Reading an antibody interface, one mutant at a time

The target is a DUF6894 domain-containing protein from an unclassified Mesorhizobium: MPRYFFDFHNDGEESTDDEGSEWESQQDAIDEAVRALVEITRELLPGTQQKELALRVFDDARGPVATATIRFEVTT

The starting binder is an antibody Fv: VH: EVQLQQSGAELVRPGALVKLSCKASGFSNNLYQEHWVKQRPEQGLEWIGWISMYSGKIIYDPRFRGKASITADTSSNTAYLQLSSLTSEDAAVYYCATRGLISGRSAIYWGQGTTLTVSA VL: DIQMTQSPSSLFASLGGKVTITCKASQDISDYLAWFQHKPGKGPRLLIHYASTLQPGIPSRFSGSGSGRDYSFSISNLEPEDIATYYCLQFDSPFTFGGGTKLEIK

Modelled complex:
């Protein structure tokens, strides 16, 4: 199975995925990035006034595949 | 591969305090939750609580508030369960489990368990 | 709090036979369900993740199915090493275990 890497972005801080994981297709890896990002957001909220979270997906050659992004802001 | 190594068996007296540990290896980042689970002899599994290794958020089952305290050292990927005011009801096997937030085919890994014996 | 009702609490079966265990959740858990094998003196072993995904190294005679609130787990071609207690776990919010099913083989 192809291997994909998921780098996490939190308000400018980056966390690199050195291990990766195997997915049957590129779309399956993208879908996981979306699912994971939603769950991470659920863990962090409520309790913050603004946040930018992203998962950047790369293939096994570290070629960019997709970026899933959630931006959230409370405006008063 | 994710592996969890729990601290060794404990023999303690009633009223004492004990701190159990669970070290995770194989995670490339801290995007996982660490859970503690209790099993008394010949009984089912009881969830104690979890800590986010990323955010530090902690949630307890109400039955364990005041009994259990969960902490973590994220720099060493180690989580801790402290149990206070020990009684015979606390004698059990305690498991740690991790749930990865970005998981391939396996999202939940278990430690080997730590046996806690409480004796007079 | 999500309650998990696991049935039956115990089973007797023959070598080479098939057994089925069910878990019912008190609300929709969107396939956030796992099946574990637990043997005395060992840590639990994940068999099935996300209701139906067989874990690496687990024999294909283990299977899981279901959705929503109703989930099933089956073992076919029973072998002596399958003597264990089996649990379902919902991991949608936070962790809730079924009561367990003790499997004995005769």
């Amino acid at each position: 199975m192809p291997r994909y890497f998921f780098d996490f972005h939190n308000d400018g801080e980056e966390s690199t995925d050195d291990e990766g994981s195997e997915w049957e297709s590129q779309q399956d890896a993208i879908d996981e990035a979306v699912r994971a990002l939603v769950e991470i957001t659920r863990e962090l909220l409520p309790g913050t006034q603004q946040k930018e979270l992203a998962l950047r997906v790369f293939d096994d050659a570290r070629g960019p595949v997709a970026t899933a992004t959630i931006r959230f802001e409370v405006t008063t | 591969e994710v592996q969890l190594q729990q601290s060794g068996a404990e023999l303690v007296r009633p009223g004492a305090l004990v701190k159990l540990s669970c070290k995770a290896s194989g995670f490339s980042n801290n995007l996982y939750q660490e859970h503690w689970v209790k099993q008394r002899p010949e009984q089912g599994l009881e969830w104690i609580g979890w800590i986010s290794m990323y955010s530090g958020k902690i949630i307890y089952d109400p039955r364990f508030r005041g009994k259990a305290s969960i902490t973590a050292d994220t720099s060493s990927n180690t989580a801790y369960l402290q149990l206070s005011s020990l009684t015979s009801e606390d004698a059990a096997v305690y498991y740690c489990a991790t749930r990865g937030l970005i998981s391939g085919r396996s999202a939940i890994y278990w430690g080997q368990g730590t046996t806690l014996t409480v004796s007079a | 709090d999500i309650q998990m009702t696991q049935s039956p609490s115990s089973l007797f079966a023959s070598l080479g036979g098939k057994v089925t265990i069910t878990c019912k959740a008190s609300q929709d858990i969107s396939d956030y369900l796992a099946w574990f094998q637990h043997k005395p003196g060992k840590g639990p072993r994940l068999l099935i993740h996300y209701a139906s995904t067989l874990q690496p190294g687990i024999p294909s005679r283990f299977s899981g199915s279901g959705s929503g609130r109703d989930y099933s787990f089956s073992i076919s071609n029973l072998e002596p090493e399958d003597i264990a207690t089996y649990y379902c776990l919902q991991f949608d919010s936070p962790f809730t275990f079924g009561g367990g099913t003790k499997l004995e083989i005769k």

The site spans a helical face bearing Glu32, Arg35, Glu39, Ile40, Arg42, Glu43 and Leu44, strands bearing Phe6, Phe8 and Leu55, and a loop around Trp23. Binder residues are marked VH or VL and numbered sequentially along each chain, not by an antibody scheme; unmarked residues are the target's. All structures and binding effects here are computed, and none is measured. Each mutant is compared with the template, the best design so far.

What follows from VH Ser28 to Thr, VH Arg99 to Tyr and VH Ser106 to Tyr? The first site hydrogen-bonds to Asp17, the second forms a salt bridge with Glu39 near Arg35, and the third has no lasting contact. Predicted binding is weaker. VH Tyr99 hydrogen-bonds to Glu39 and VH Tyr106 reaches the helix, but the binder shifts. Losing the salt bridge, the Asp17 bond and hydrophobic contact with Phe6 and Ile40 may outweigh those gains.

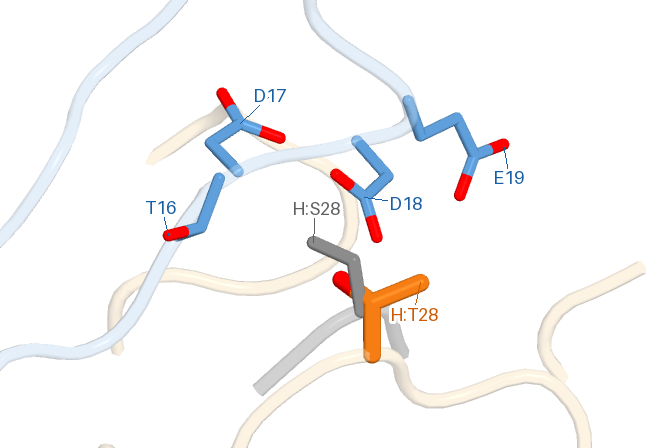
VH Ser28 to Thr near Asp17 and Glu19, with old side chains gray, new ones orange and target residues blue. The close-ups each come from a single predicted structure, whose polar contacts are dashed; the discussion ignores those that don't recur across predictions.

How do VH Ser52 to Asp and VH Arg105 to Tyr fare? The serine hydrogen-bonds to Glu43, while the arginine only grazes Met1 and Glu22. Computed binding is essentially unchanged. The Glu43 bond disappears, perhaps offset as VH Tyr105 meets Glu19 and VH Ser103 engages Ser21 and Trp23.

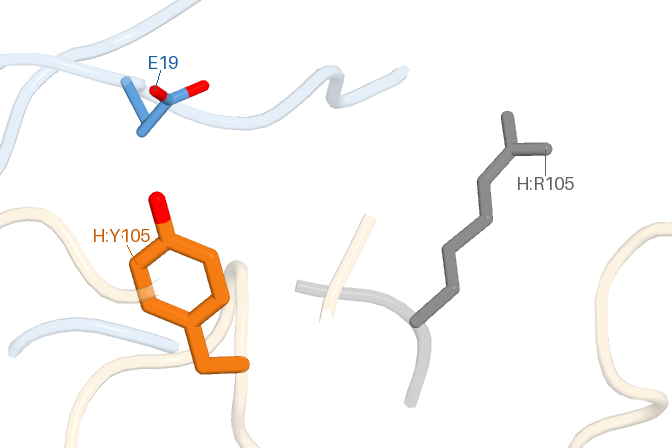
VH Arg105 to Tyr beside Glu19, with the old binder laid onto the new pose.

What about glycine at both sites, VH Ser52 to Gly and VH Arg105 to Gly? The same Glu43 bond and glancing contacts are at stake. Predicted binding is stronger, and this mutant becomes the template. Neither glycine grips the target, but VH Ser55 settles against Glu43, VH Ile102 reaches Ala36 and VL Tyr32 hydrogen-bonds to Glu39. Removing side chains may let neighbors fit better.

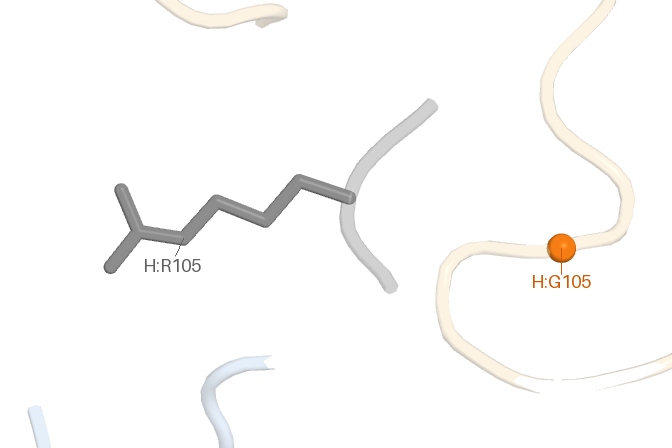
VH Arg105 to Gly, with the old binder laid onto the new pose and no target residue close enough to draw.

What is the effect of VL Tyr32 to Phe and VL Tyr50 to Phe? The first tyrosine bonds to Glu39, and the second brushes Arg35. The predicted effect is neutral. The Glu39 bond goes, while VH Tyr54 gains one to Glu13. Both hydroxyls seem dispensable here.

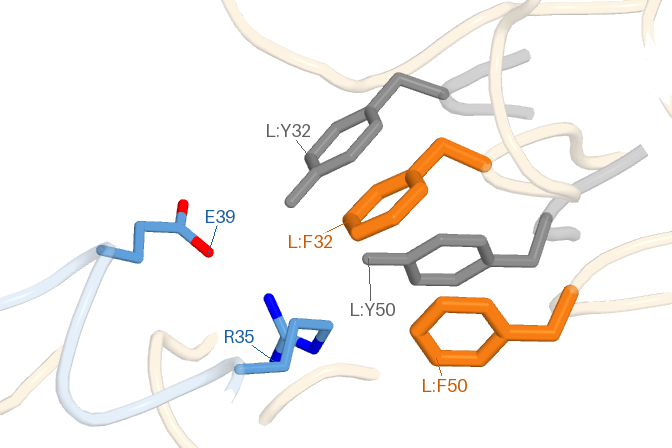
VL Tyr32 to Phe and VL Tyr50 to Phe, with Arg35 and Glu39.

Where do VH Leu31 to Ile and VH Lys57 to Pro lead? The leucine rests on Phe8, and the lysine skims Arg42, Glu43 and Leu45. Computed binding goes down sharply. VH Ile31 adds Ile40 and VH Pro57 meets Leu44, but VH Ser55 loses Glu43. Proline restricts the backbone and may distort this loop, though the isoleucine could also contribute.

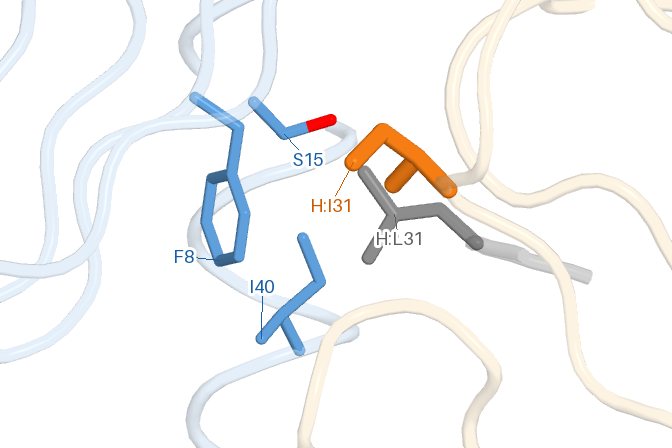
VH Leu31 to Ile, with Phe8, Ser15 and Ile40.

What comes of VH Asn29 to Leu, VH Ser55 to Phe and VL Asp92 to Ala? The asparagine lies loosely by Thr16, the serine bonds to Glu43, and the aspartate pairs with Arg42. The predicted effect is negative. VH Phe55 nestles among Phe8, Ile40 and Leu44, but the binder moves and VH Tyr54 loses Asn10 and Leu44. The new hydrophobic contact apparently cannot repay these losses, along with the Glu43 bond and Arg42 salt bridge.

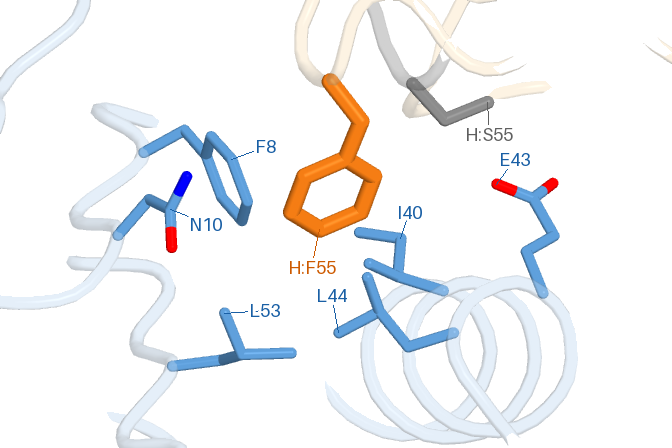
VH Ser55 to Phe, with Phe8, Asn10, Ile40, Glu43, Leu44 and Leu53.

How does the site respond to VH Ser55 to Arg and VL Tyr32 to Lys? The old residues hydrogen-bond to Glu43 and Glu39, respectively. Predicted binding is weaker. VH Arg55 forms a salt bridge with Glu13 and VL Lys32 with Glu39, yet the serine's bond is gone and the lysine sits near positive Arg42. On a surface of mixed charge, a new attraction can bring repulsion with it.

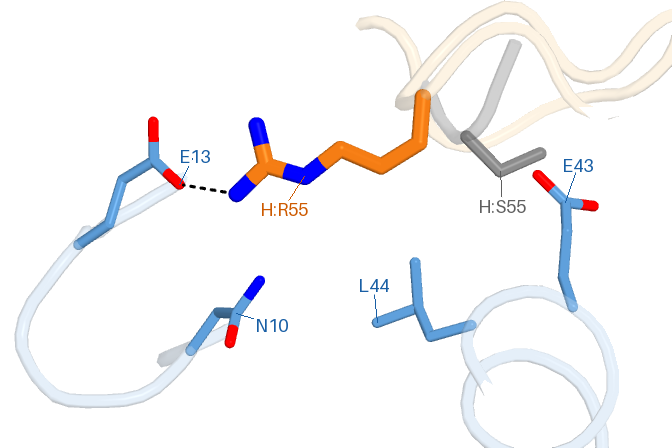
VH Ser55 to Arg, with Asn10, Glu13, Glu43 and Leu44.

What happens with VH Gly105 to Arg and VL Pro94 to Glu? Neither old residue holds the target. Computed binding goes up, and both changes enter the template. The restored arginine now lies against Trp23 and bonds to the Glu22 backbone, while VH Ser103 bonds to Ser21. This hold on the target loop plausibly helps, although VL Glu94 could contribute without lasting contact.

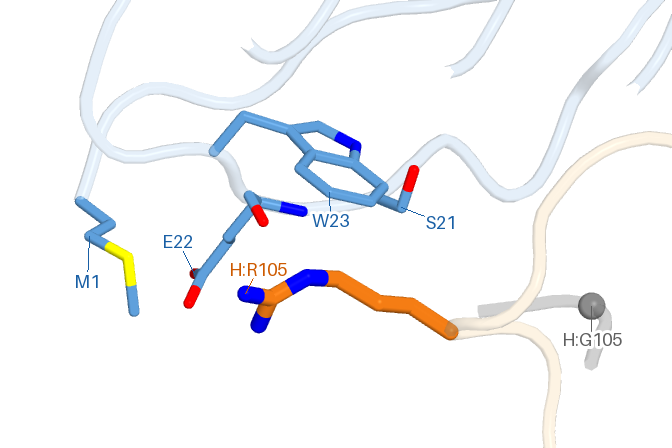
VH Gly105 to Arg, with Met1, Ser21, Glu22 and Trp23, and the old binder laid onto the new pose.

Do VH Ser28 to Thr and VH Lys57 to Arg matter? In this template, the serine touches Asp18, and the lysine bonds to the Arg42 backbone and lies along Glu43. The predicted effect is negative. VH Thr28 keeps Asp18, while VH Arg57 makes only faint contact. Equal charge evidently need not mean equal fit, though either change could be responsible.

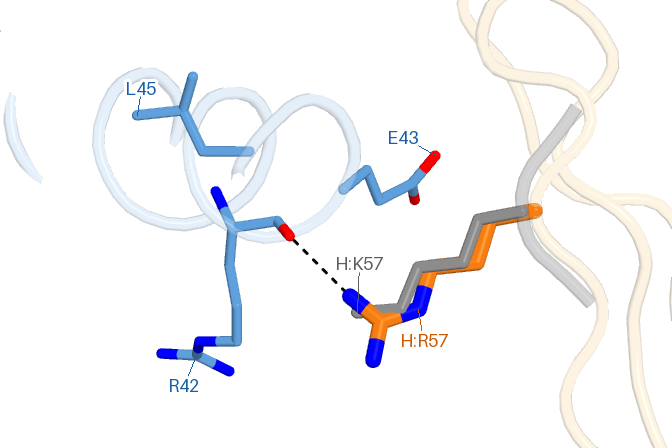
VH Lys57 to Arg, with Arg42, Glu43 and Leu45.

And VH Lys57 to Arg together with VH Met53 to Leu? The lysine holds Arg42 and Glu43, while the methionine has no regular partner. Computed binding goes down. This time the arginine keeps the lysine's contacts and the leucine adds none, so contacts leave the result unexplained. Arginine at this position is the common suspect in both mutants.

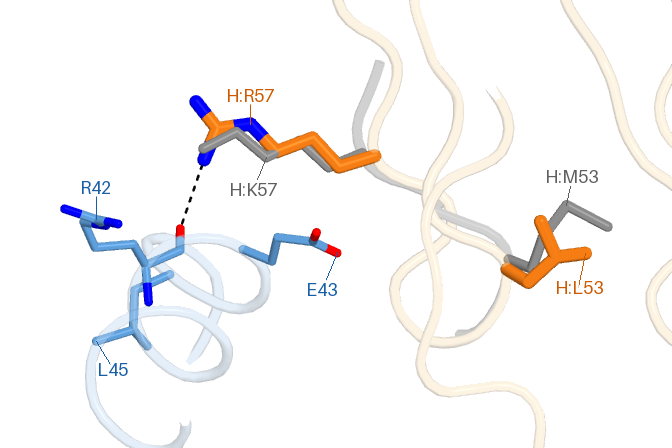
VH Lys57 to Arg and VH Met53 to Leu, with Arg42, Glu43 and Leu45.

What do VH Leu31 to Trp and VH Ser103 to Asp do? The leucine contacts Phe8, and the serine bonds to Ser21. Predicted binding is much weaker. VH Trp31 spans Phe8 and Ser15, VH Asp103 only skirts its neighbors, and contacts with Thr16, Asp18 and Glu39 fade. The bulky ring may unseat nearby residues, but the two changes cannot be separated here.

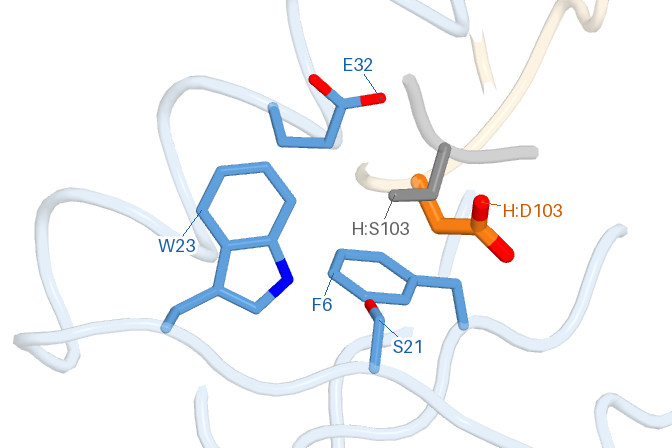
VH Ser103 to Asp, with Phe6, Ser21, Trp23 and Glu32.

What results from VH Ser55 to Arg with VH Leu101 to Met? The serine bonds to Glu43, and the leucine fits against Glu39, Ile40 and Glu43. The predicted effect is strongly negative. VH Met101 loses Glu39, while VH Arg55 pairs with Glu13 and VL Glu94 with Arg42. Close fit against the helix appears to count for more than added salt bridges.

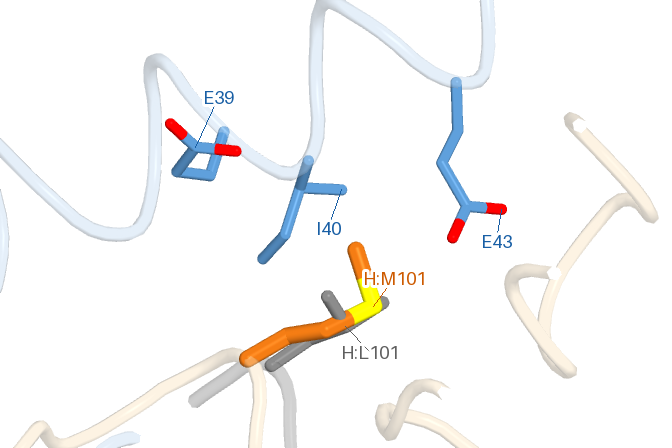
VH Leu101 to Met, with Glu39, Ile40 and Glu43.

How about VH Gln33 to Glu and VH Gly104 to Phe? The glutamine hydrogen-bonds to Glu43, and the glycine's backbone to Glu32. Computed binding goes down steeply. Both bonds vanish, and VH Glu33 puts negative charge beside Glu43, a likely repulsion. VH Phe104 covers Arg35 and Glu39, possibly crowding VH Leu101, which loses Glu39.

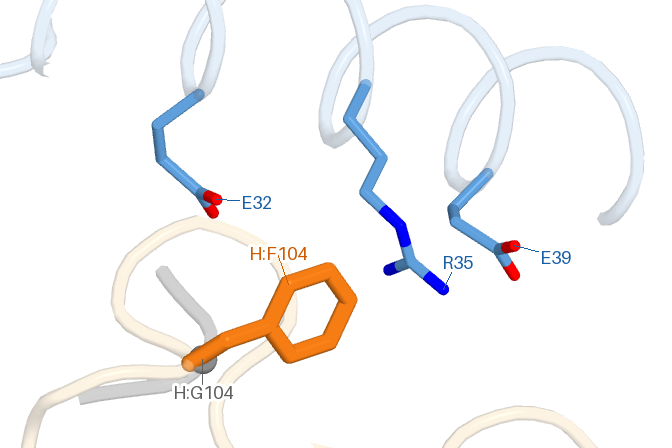
VH Gly104 to Phe, with Glu32, Arg35 and Glu39.

What if VH Ser103 to Asp joins VH Ala107 to Pro and VL Gln55 to Lys? Only the serine has a stable partner, Ser21. Predicted binding is stronger, and all three changes pass into the template. VH Asp103 lies against Ser21 and Trp23, its backbone bonding to Glu32. VH Leu101 gains a backbone bond to Arg35, and VH Ile102 reaches Ile40. The proline and lysine stay off the target but may position this loop. The aspartate's earlier showing thus probably reflects its company.

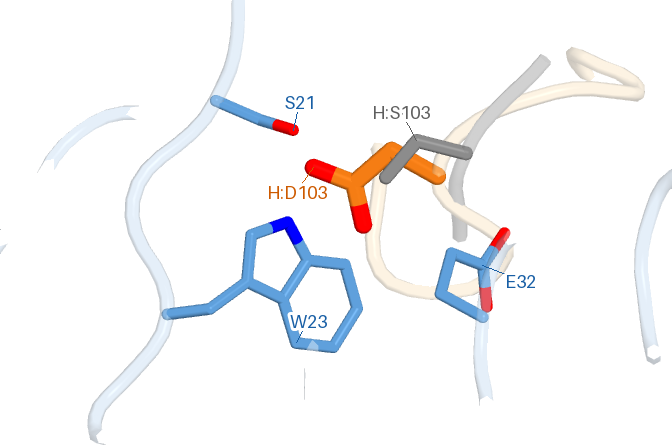
VH Ser103 to Asp, with Ser21, Trp23 and Glu32.

What is the outcome of VH Tyr54 to Thr, VH Ser55 to Arg and VH Gly104 to Arg? The tyrosine touches Phe8 and Leu44 and bonds to Asn10, the serine bonds to Glu43, and the glycine to Glu32. The predicted effect is negative. VH Thr54 and VH Arg55 both bond to Glu43, but the aromatic contacts are lost. VH Arg104 pairs with Glu32 while approaching positive Arg35. The missing ring and this repulsion are plausible costs.

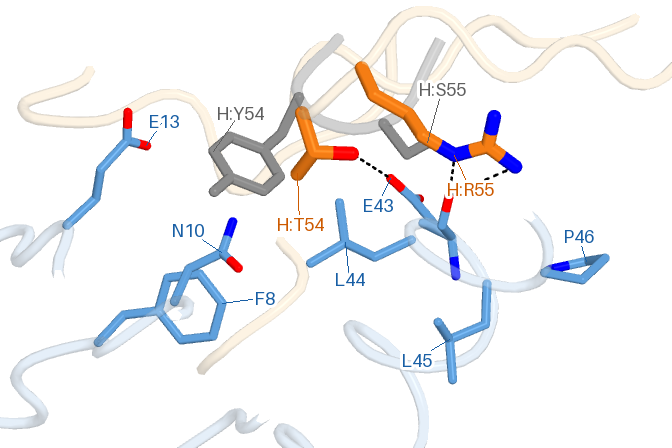
VH Tyr54 to Thr and VH Ser55 to Arg, with Phe8, Asn10, Glu13, Glu43 and Leu44.

How do VH Asp103 to His and VH Arg105 to Val compare with the template? Both old residues lean on Trp23, and they bond to Glu32 and Glu22, respectively. Computed binding goes down. VH His103 turns toward Phe6, Asp17 and Gly20, VH Val105 hardly reaches the target, and VH Ile102 loses Ile40. The histidine's new contacts seem a poor trade for the hold around Trp23.

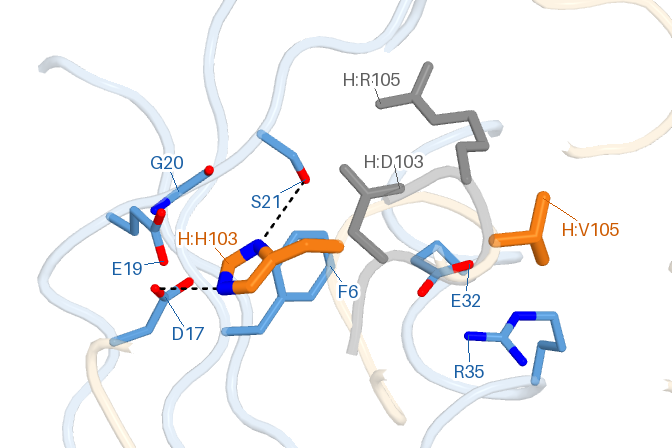
VH Asp103 to His and VH Arg105 to Val, with Phe6, Asp17, Gly20, Ser21 and Glu32.

The best design overall carries VH Ser52 to Gly, VH Ser103 to Asp, VH Ala107 to Pro, VL Gln55 to Lys and VL Pro94 to Glu. Its predicted binding is much stronger than the start's, and its interface is modelled with confidence: VH: EVQLQQSGAELVRPGALVKLSCKASGFSNNLYQEHWVKQRPEQGLEWIGWIGMYSGKIIYDPRFRGKASITADTSSNTAYLQLSSLTSEDAAVYYCATRGLIDGRSPIYWGQGTTLTVSA VL: DIQMTQSPSSLFASLGGKVTITCKASQDISDYLAWFQHKPGKGPRLLIHYASTLKPGIPSRFSGSGSGRDYSFSISNLEPEDIATYYCLQFDSEFTFGGGTKLEIK

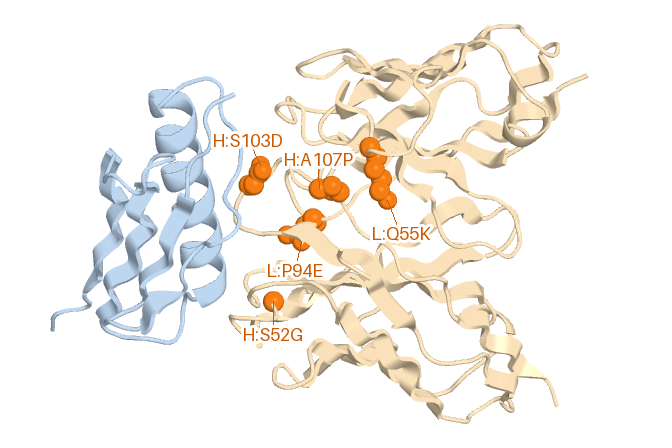
The final complex, with the target pale blue, the binder pale orange and side chains that differ from the start as orange spheres.

The predictions favor a hydrophobic center, with VH Leu31 on Phe8, VH Tyr54 on Phe8 and Leu44, VH Leu101 against the helix, and VH Ile102 on Phe6, Ile40 and Leu55. Around Glu43 they favor neutral hydrogen-bond donors, VH Gln33 and VH Ser55, beside VH Trp50 and VH Lys57. Glu39 is met by positive VH Arg99, Glu32 by the backbones of VH Asp103 and VH Gly104, and the Trp23 loop by VH Asp103 and VH Arg105.

They disfavor mutants that enlarge VH Ser55 or VH Gly104, replace VH Leu31 or VH Lys57, make VH Gln33 acidic, or add positive charge beside Arg35 or Arg42. Because the changes come in groups, these preferences are inferences, but together they favor preserving close fit over adding salt bridges or bulk.